The target is a DUF3168 domain-containing protein from Rheinheimera.

Target sequence: MSDAAPIEFTIRDYLLAQPEIQALVVDRITPVYPDEDAEFPYIIYQASKPKRQRDLDGEKSDIGDFVMTFKLVAENFVQLKLLVKEVTTALEDCTDANDHYAFINIDVEEVDQEGDPEQLWVSSDLVSEITFKYMS

Starting binder sequence: DREREAREALEWLARAFKPTAKAVYEQFKGDPEKYRRRFNRVWDRFEELFDEILDSGDFSEEEKREARRAFEELREEALNQ

This is the structural model for those sequences.
């Protein structure tokens, strides 16, 4: 295993460790696209590249930021609302850490809700701004 | 059709509650205080959504009372596992 897996995998694994989320999505949190024939509900995500904050002298600190966008997809609005609440809470409560990263703050904003009667699914996008500390 | 959609949503919510409560129990059964806090949070979420659905439909007051009673029974069953 690499010593420095992409930081978004830490968030994905943290979400999958929450029993309230696992009960809904099982293991269906995947990058960019769902697995073929994925059952509802599922979560897909994309992450920006992490960027270190700079102090007033222009030197890089040990604090980084990145954006992680989640698309939550469900078969009905009740399922979607429940999933949105559970994922938002888990992200906002996250103070997880490993040998490489410690999460300081995650701000979550629900941006869009979509529905397609012909496709029989509904979705919401969650945009999370993640602040973390490099541990080494 | 609104009433049918609301009934289907309530039924889905009821079916989702027990597996969610069980998952919380299995993960936190070694820490009774944490288990109680996480279970109560799950319940509060399900109850909030349940009430929103009940208030959105054209249910009679008797139907609402019956649905709430049934939902409370699910809570009691999950706690008495």
């Amino acid at each position: 295993m690499s010593d420095a897996a992409p930081i978004e995998f830490t968030i994905r694994d943290y979400l999958l460790a929450q029993p309230e989320i696992q009960a809904l999505v099982v293991d269906r949190i995947t990058p960019v696209y769902p697995d073929e024939d994925a059952e509802f509900p599922y979560i897909i995500y994309q992450a920006s590249k992490p960027k270190r904050q700079r102090d007033l002298d222009g030197e890089k600190s040990d604090i980084g930021d990145f954006v992680m966008t989640f698309k939550l997809v469900a078969e009905n609005f009740v399922q979607l609302k429940l999933l949105v609440k559970e994922v938002t809470t888990a992200l906002e409560d996250c103070t997880d850490a490993n040998d490489h990263y410690a999460f300081i703050n995650i701000d979550v904003e629900e941006v869009d809700q979509e529905g397609d009667p012909e496709q029989l699914w509904v979705s919401s996008d969650l945009v999370s701004e993640i602040t973390f500390k490099y541990m080494s | 059709d609104r009433e049918r959609e609301a009934r289907e949503a309530l039924e889905w919510l009821a079916r989702a509650f027990k597996p969610t409560a069980k998952a919380v129990y299995e993960q936190f059964k070694g820490d009774p205080e944490k288990y109680r806090r996480r279970f109560n949070r799950v319940w509060d979420r399900f109850e909030e959504l349940f009430d929103e659905i009940l208030d959105s439909g054209d249910f009679s007051e008797e139907e609402k009372r019956e649905a709430r009673r049934a939902f409370e029974e699910l809570r009691e069953e999950a706690l008495n596992q």

All structures and outcomes here are computed, with each effect judged by comparing predicted interfaces rather than by measurement.

## Trial 1

R38A/E52P/I53V, all in the binder's second helix, gives a large predicted loss. In the starting design, Arg38 bonds to target Gln18 and Glu20, Glu52 pairs with target Lys81, and Ile53 rests on target Val78. The variant cannot be placed reliably. Removing two charges and putting proline in a helix could each contribute.

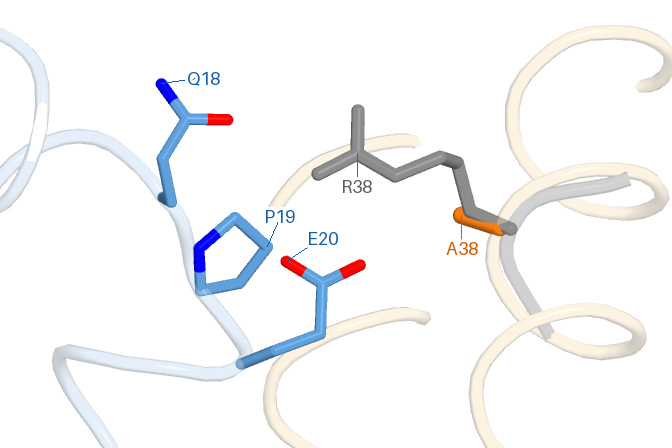
R38A overlaid on the earlier pose near target Gln18, Pro19 and Glu20, with the old side chain gray, the new one orange and target residues blue. Each close-up shows one of several predicted models, with close polar atoms joined by dashes; a bond that most other predictions lack is treated as absent in the text.

## Trial 2

R4E/R37K leaves predicted affinity essentially unchanged. Neither position, one in each binder helix, keeps a steady hold on the target before or after, which may explain why even a charge reversal is tolerated. The parent sequence stays.

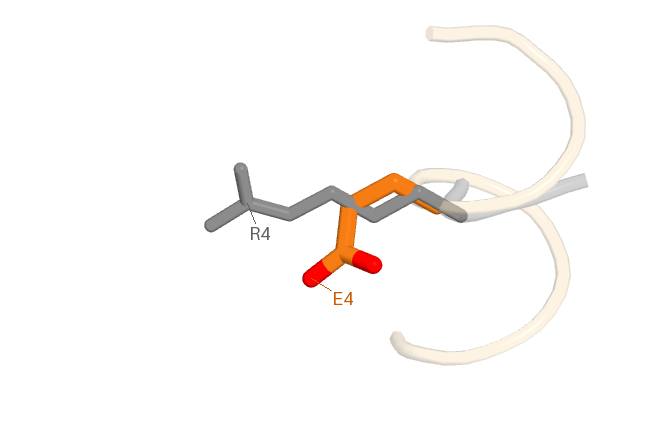
R4E, with no target residue near enough to draw.

## Trial 3

F46V/E48D/L49V, in the second helix, ranks worse. Val46 only grazes target Leu82, which phenylalanine packed against. The shorter Asp48 touches target Lys85 without the former salt bridge, although binder Glu52 picks one up. Val49 keeps target Lys81 and Leu82 and adds Lys85. Reduced reach at 46 and 48 is a plausible cost.

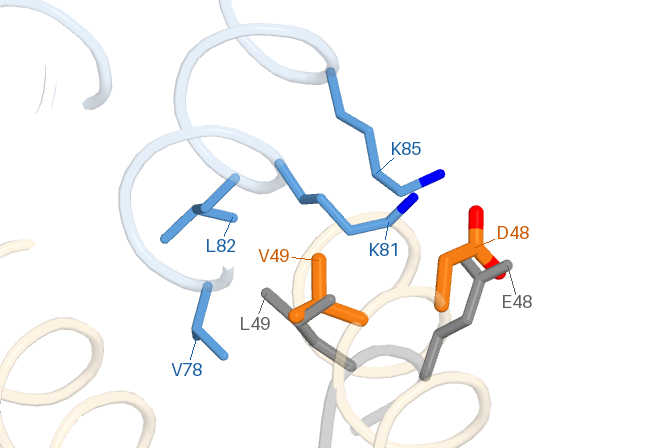
L49V and E48D with target Val78, Lys81, Leu82 and Lys85.

## Trial 4

With F46L/L49I, predicted binding is much weaker. Leu46 still meets target Leu82, and Ile49 adds target Lys85 to its neighbours, while binder Arg45 loses its salt bridge to target Glu86. Such modest contact changes do not readily explain so large a drop.

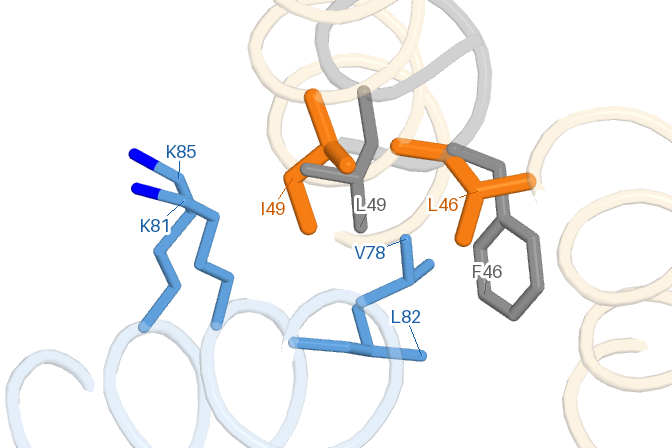
L49I and F46L with target Val78, Lys81, Leu82 and Lys85.

## Trial 5

V42K/E48Q is far inferior by the score, and the model finds no dependable pose. Both swaps lie in the second helix. Lysine puts a long, charged chain where Val42 fitted against target Glu20, and glutamine removes the charge that paired with target Lys85. Either could be responsible.

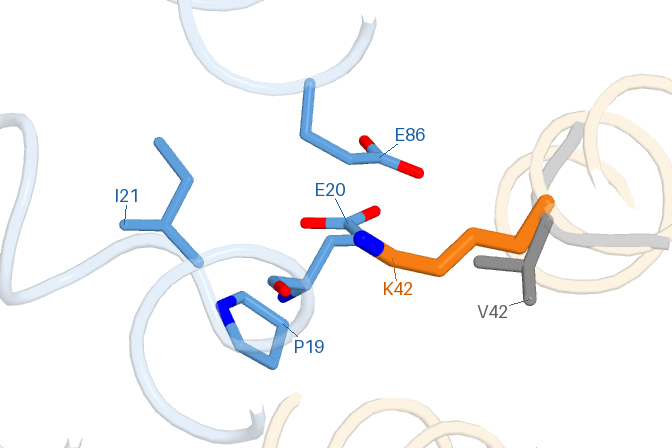
V42K overlaid on the earlier pose near target Pro19, Glu20, Ile21 and Glu86.

## Trial 6

R45F/F46M/E48P ranks far worse. Phe45 still lies against target Lys85, Glu86 and Thr89 but cannot make arginine's salt bridge or hydrogen bond. Met46 retains target Leu82, while Pro48 gives up Lys85 and may distort the second helix. Contacts from the first helix to target Ala17, Pro19 and Ala23 also disappear, suggesting a wider disturbance.

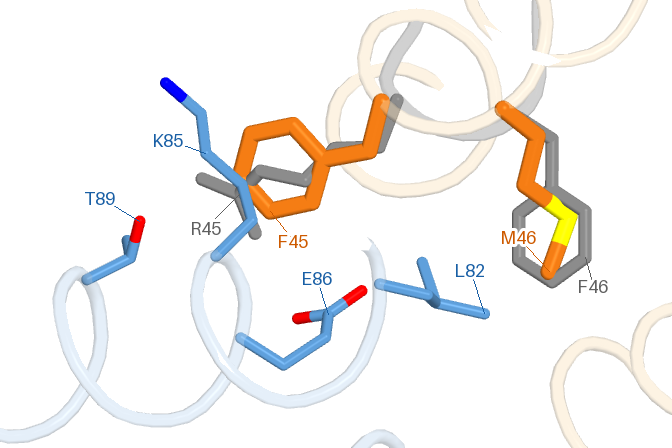
R45F and F46M with target Leu82, Lys85, Glu86 and Thr89.

## Trial 7

For V24Y/Q27K, in the first helix, predicted affinity is much lower. Val24 sat against target Pro19 and Glu20, while Gln27 touched Pro19 and hydrogen-bonded to the backbone of target Ala17. No trustworthy pose emerges to show the new contacts, but tyrosine may be too bulky for valine's place.

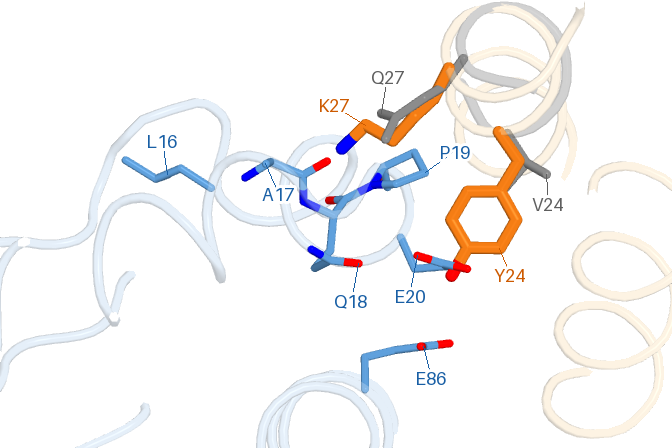
V24Y and Q27K overlaid on the earlier pose near target Ala17, Gln18, Pro19 and Glu20.

## Trial 8

A9N/A23L, in the first helix, brings a predicted gain and becomes the parent sequence. Asn9 touches target Val78, as alanine did. At binder position 23, alanine reached only target Pro19, whereas leucine also covers target Gln22 and Ala23. That broader nonpolar packing is the likelier benefit, though the swaps are not tested separately.

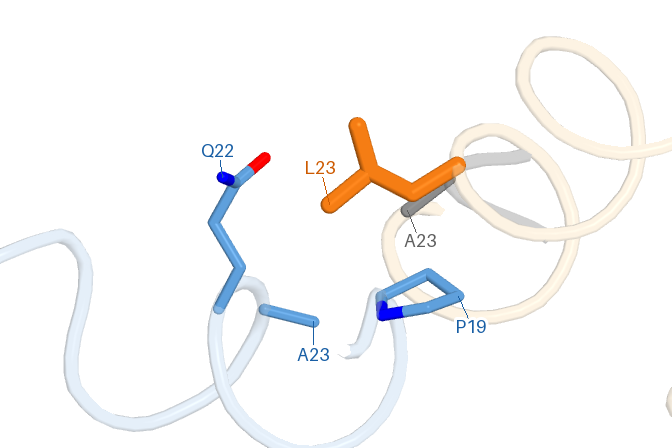
A23L with target Pro19, Gln22 and Ala23.

## Trial 9

Predicted binding is far weaker with R41K/L49M, in the second helix. Arg41 bridged target Glu20 and Asp93, but lysine, with the same charge and a smaller charged group, holds neither. Met49 trades target Leu82 for Val78 and Lys85 while keeping Lys81. Both the lost salt bridges and the shifted packing may matter.

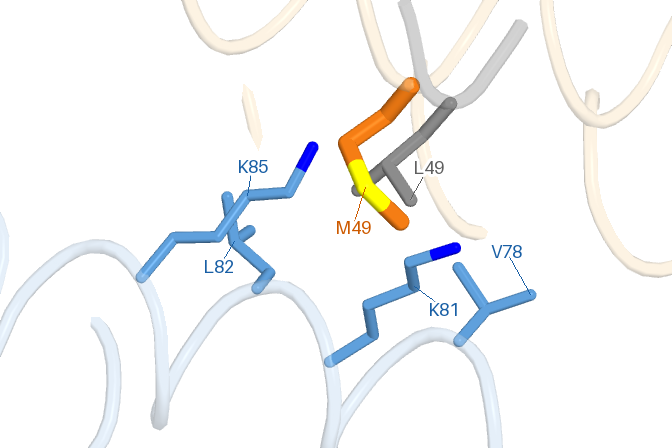
L49M with target Val78, Lys81, Leu82 and Lys85.

## Trial 10

Q27N/F28I, in the first helix, produces a predicted loss. Asn27 still touches target Pro19 but seems too short to keep the hydrogen bond to the target's Ala17 backbone. Ile28 loses phenylalanine's contact with Pro19. A new contact between binder Leu13 and target Val78 apparently does not compensate.

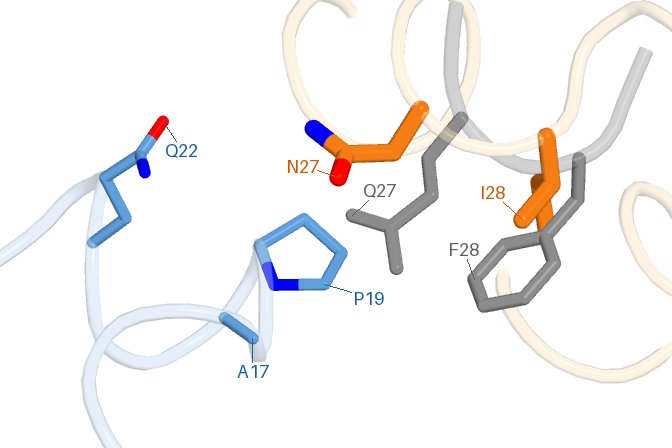
Q27N and F28I with target Ala17, Pro19 and Gln22.

## Trial 11

Q27K/L49V ranks better, and both swaps enter the parent sequence. Lys27, in the first helix, keeps glutamine's contacts with target Ala17 and Pro19. Val49, in the second, holds target Lys81 and Leu82 and adds Lys85. Binder Glu52 gains a salt bridge to Lys85, while binder Arg45 loses its bridge to target Glu86.

Each swap appeared earlier in a losing variant, which points to their companions in trials 3 and 7 as the likely causes of those losses.

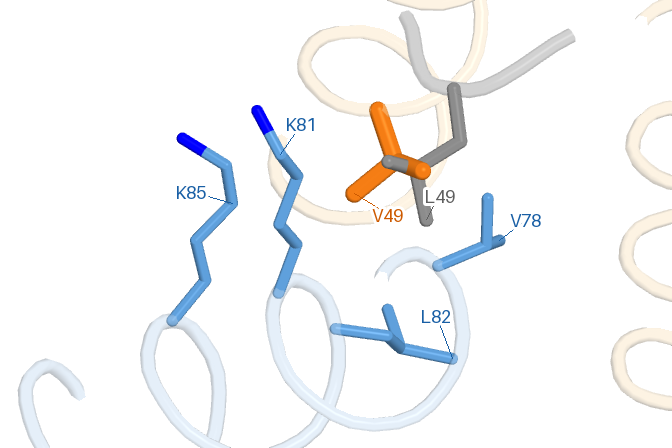
L49V with target Val78, Lys81, Leu82 and Lys85.

## Trial 12

P19L/V24I/W43Y is superior by the score and is carried forward. In the first helix, Leu19 reaches target Ala23, whereas proline had no steady contact, and leucine should also suit a helix better. Ile24 touches target Glu20 as well as Pro19. Position 43, in the second helix, stays out of steady contact.

Binder Arg45 regains its bridge to target Glu86, though binder Arg41 loses Glu20 and Phe28 leaves Pro19. The added nonpolar packing plausibly outweighs these losses.

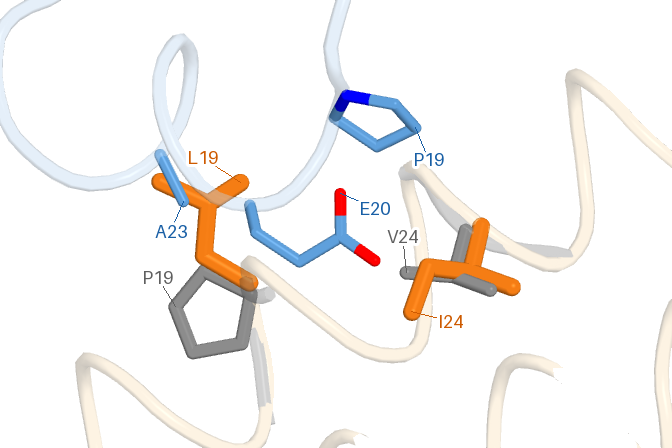
V24I and P19L with target Pro19, Glu20 and Ala23.

## Trial 13

N9Q/V42F lowers predicted affinity. Gln9, in the first helix, still meets target Val78, and Phe42, in the second, still meets target Glu20, so the contacts offer no explanation. Together with trial 5, the result hints that position 42 has little room for a large side chain.

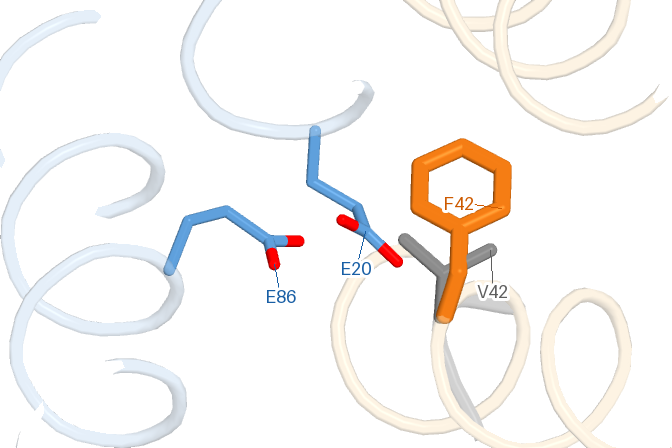
V42F with target Glu20 and Glu86.

## Trial 14

L19M/I24Y/R38D ranks worse. In the first helix, Met19 retains target Ala23, and Tyr24 keeps its packing and adds a hydrogen bond to target Glu20, so the ring can be accommodated here. In the second, Asp38 loses arginine's bonds to target Gln18 and Glu20. Placing a negative charge near Glu20 is a likely cost, even though binder Arg45 now pairs with that glutamate.

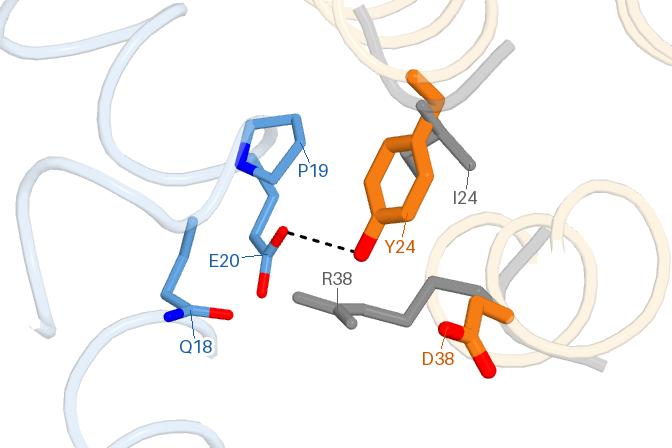
I24Y and R38D with target Gln18, Pro19 and Glu20.

## Trial 15

R38K/F46Y, in the second helix, makes no clear predicted difference, and the parent sequence is retained. Lys38 keeps the salt bridge to target Glu20 without the hydrogen bond to Gln18, and Tyr46 lies on target Leu82 as phenylalanine did. Preserving the charge and the ring appears sufficient, even though binder Ile24 and Val42 slip off Glu20.

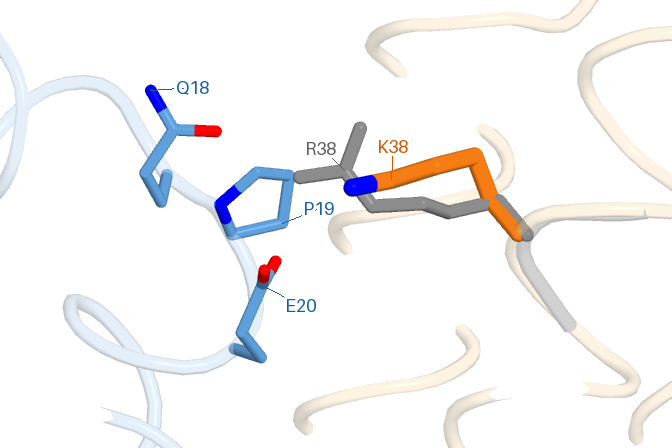
R38K with target Gln18, Pro19 and Glu20.

## Trial 16

L23Q/E52S weakens predicted binding. The polar Gln23, in the first helix, touches only target Pro19, giving up Gln22 and Ala23. Ser52, in the second, replaces the salt bridge and packing against target Lys81 with a hydrogen bond. Each swap plausibly loosens the interface.

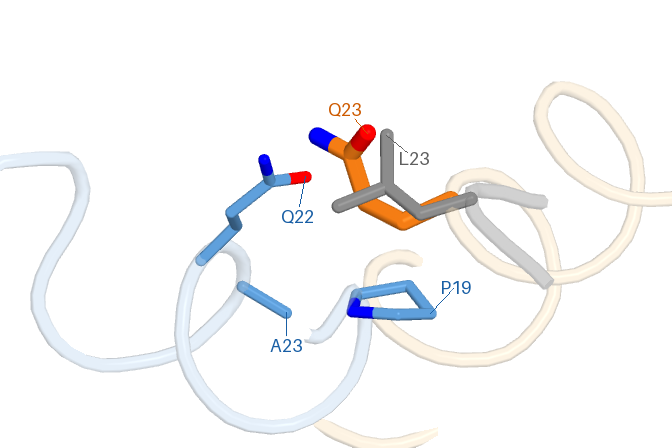
L23Q with target Pro19, Gln22 and Ala23.

## What the predictions favor

The best design comes from trial 12 and carries A9N/P19L/A23L/V24I/Q27K/W43Y/L49V. It ranks far better than the start and has a confidently predicted interface.

Final binder sequence: DREREARENLEWLARAFKLTAKLIYEKFKGDPEKYRRRFNRVYDRFEEVFDEILDSGDFSEEEKREARRAFEELREEALNQ

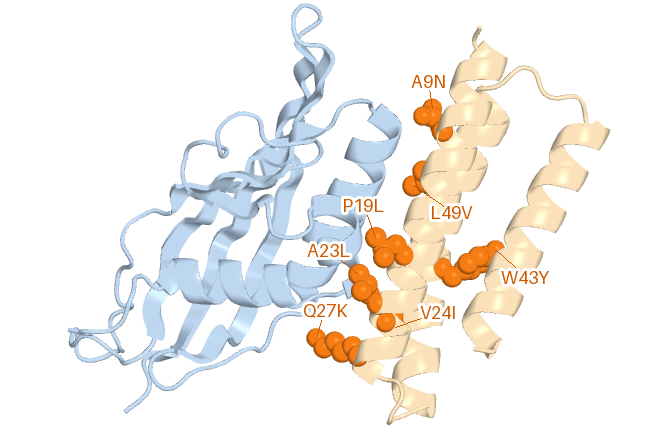
The final complex, with the target pale blue, the binder pale orange and side chains that differ from the start as orange spheres.

Against the target's stretch from Ala17 to Ala23, the predictions favor aliphatic side chains at binder positions 19, 23 and 24, and a long hydrogen-bond donor such as lysine or glutamine at 27. Around target Val78 and Leu82, they favor an aromatic ring at binder position 46 and valine at 49. Binder Trp12, which spans target Leu24, Val78, Gln79 and Leu82, is never varied, so its importance is inferred from contacts alone.

The binder's second helix is best matched to the target's charges: arginine or lysine at 38 for Glu20, arginine at 41 for Asp93 and at 45 for Glu86, and glutamates at 48 and 52 for Lys85 and Lys81.

The predictions argue against removing those charges, introducing proline into that helix, enlarging binder Val42, placing tyrosine at 24 or giving up the ring at 46. Because every trial combines swaps, these preferences for single positions remain inferences.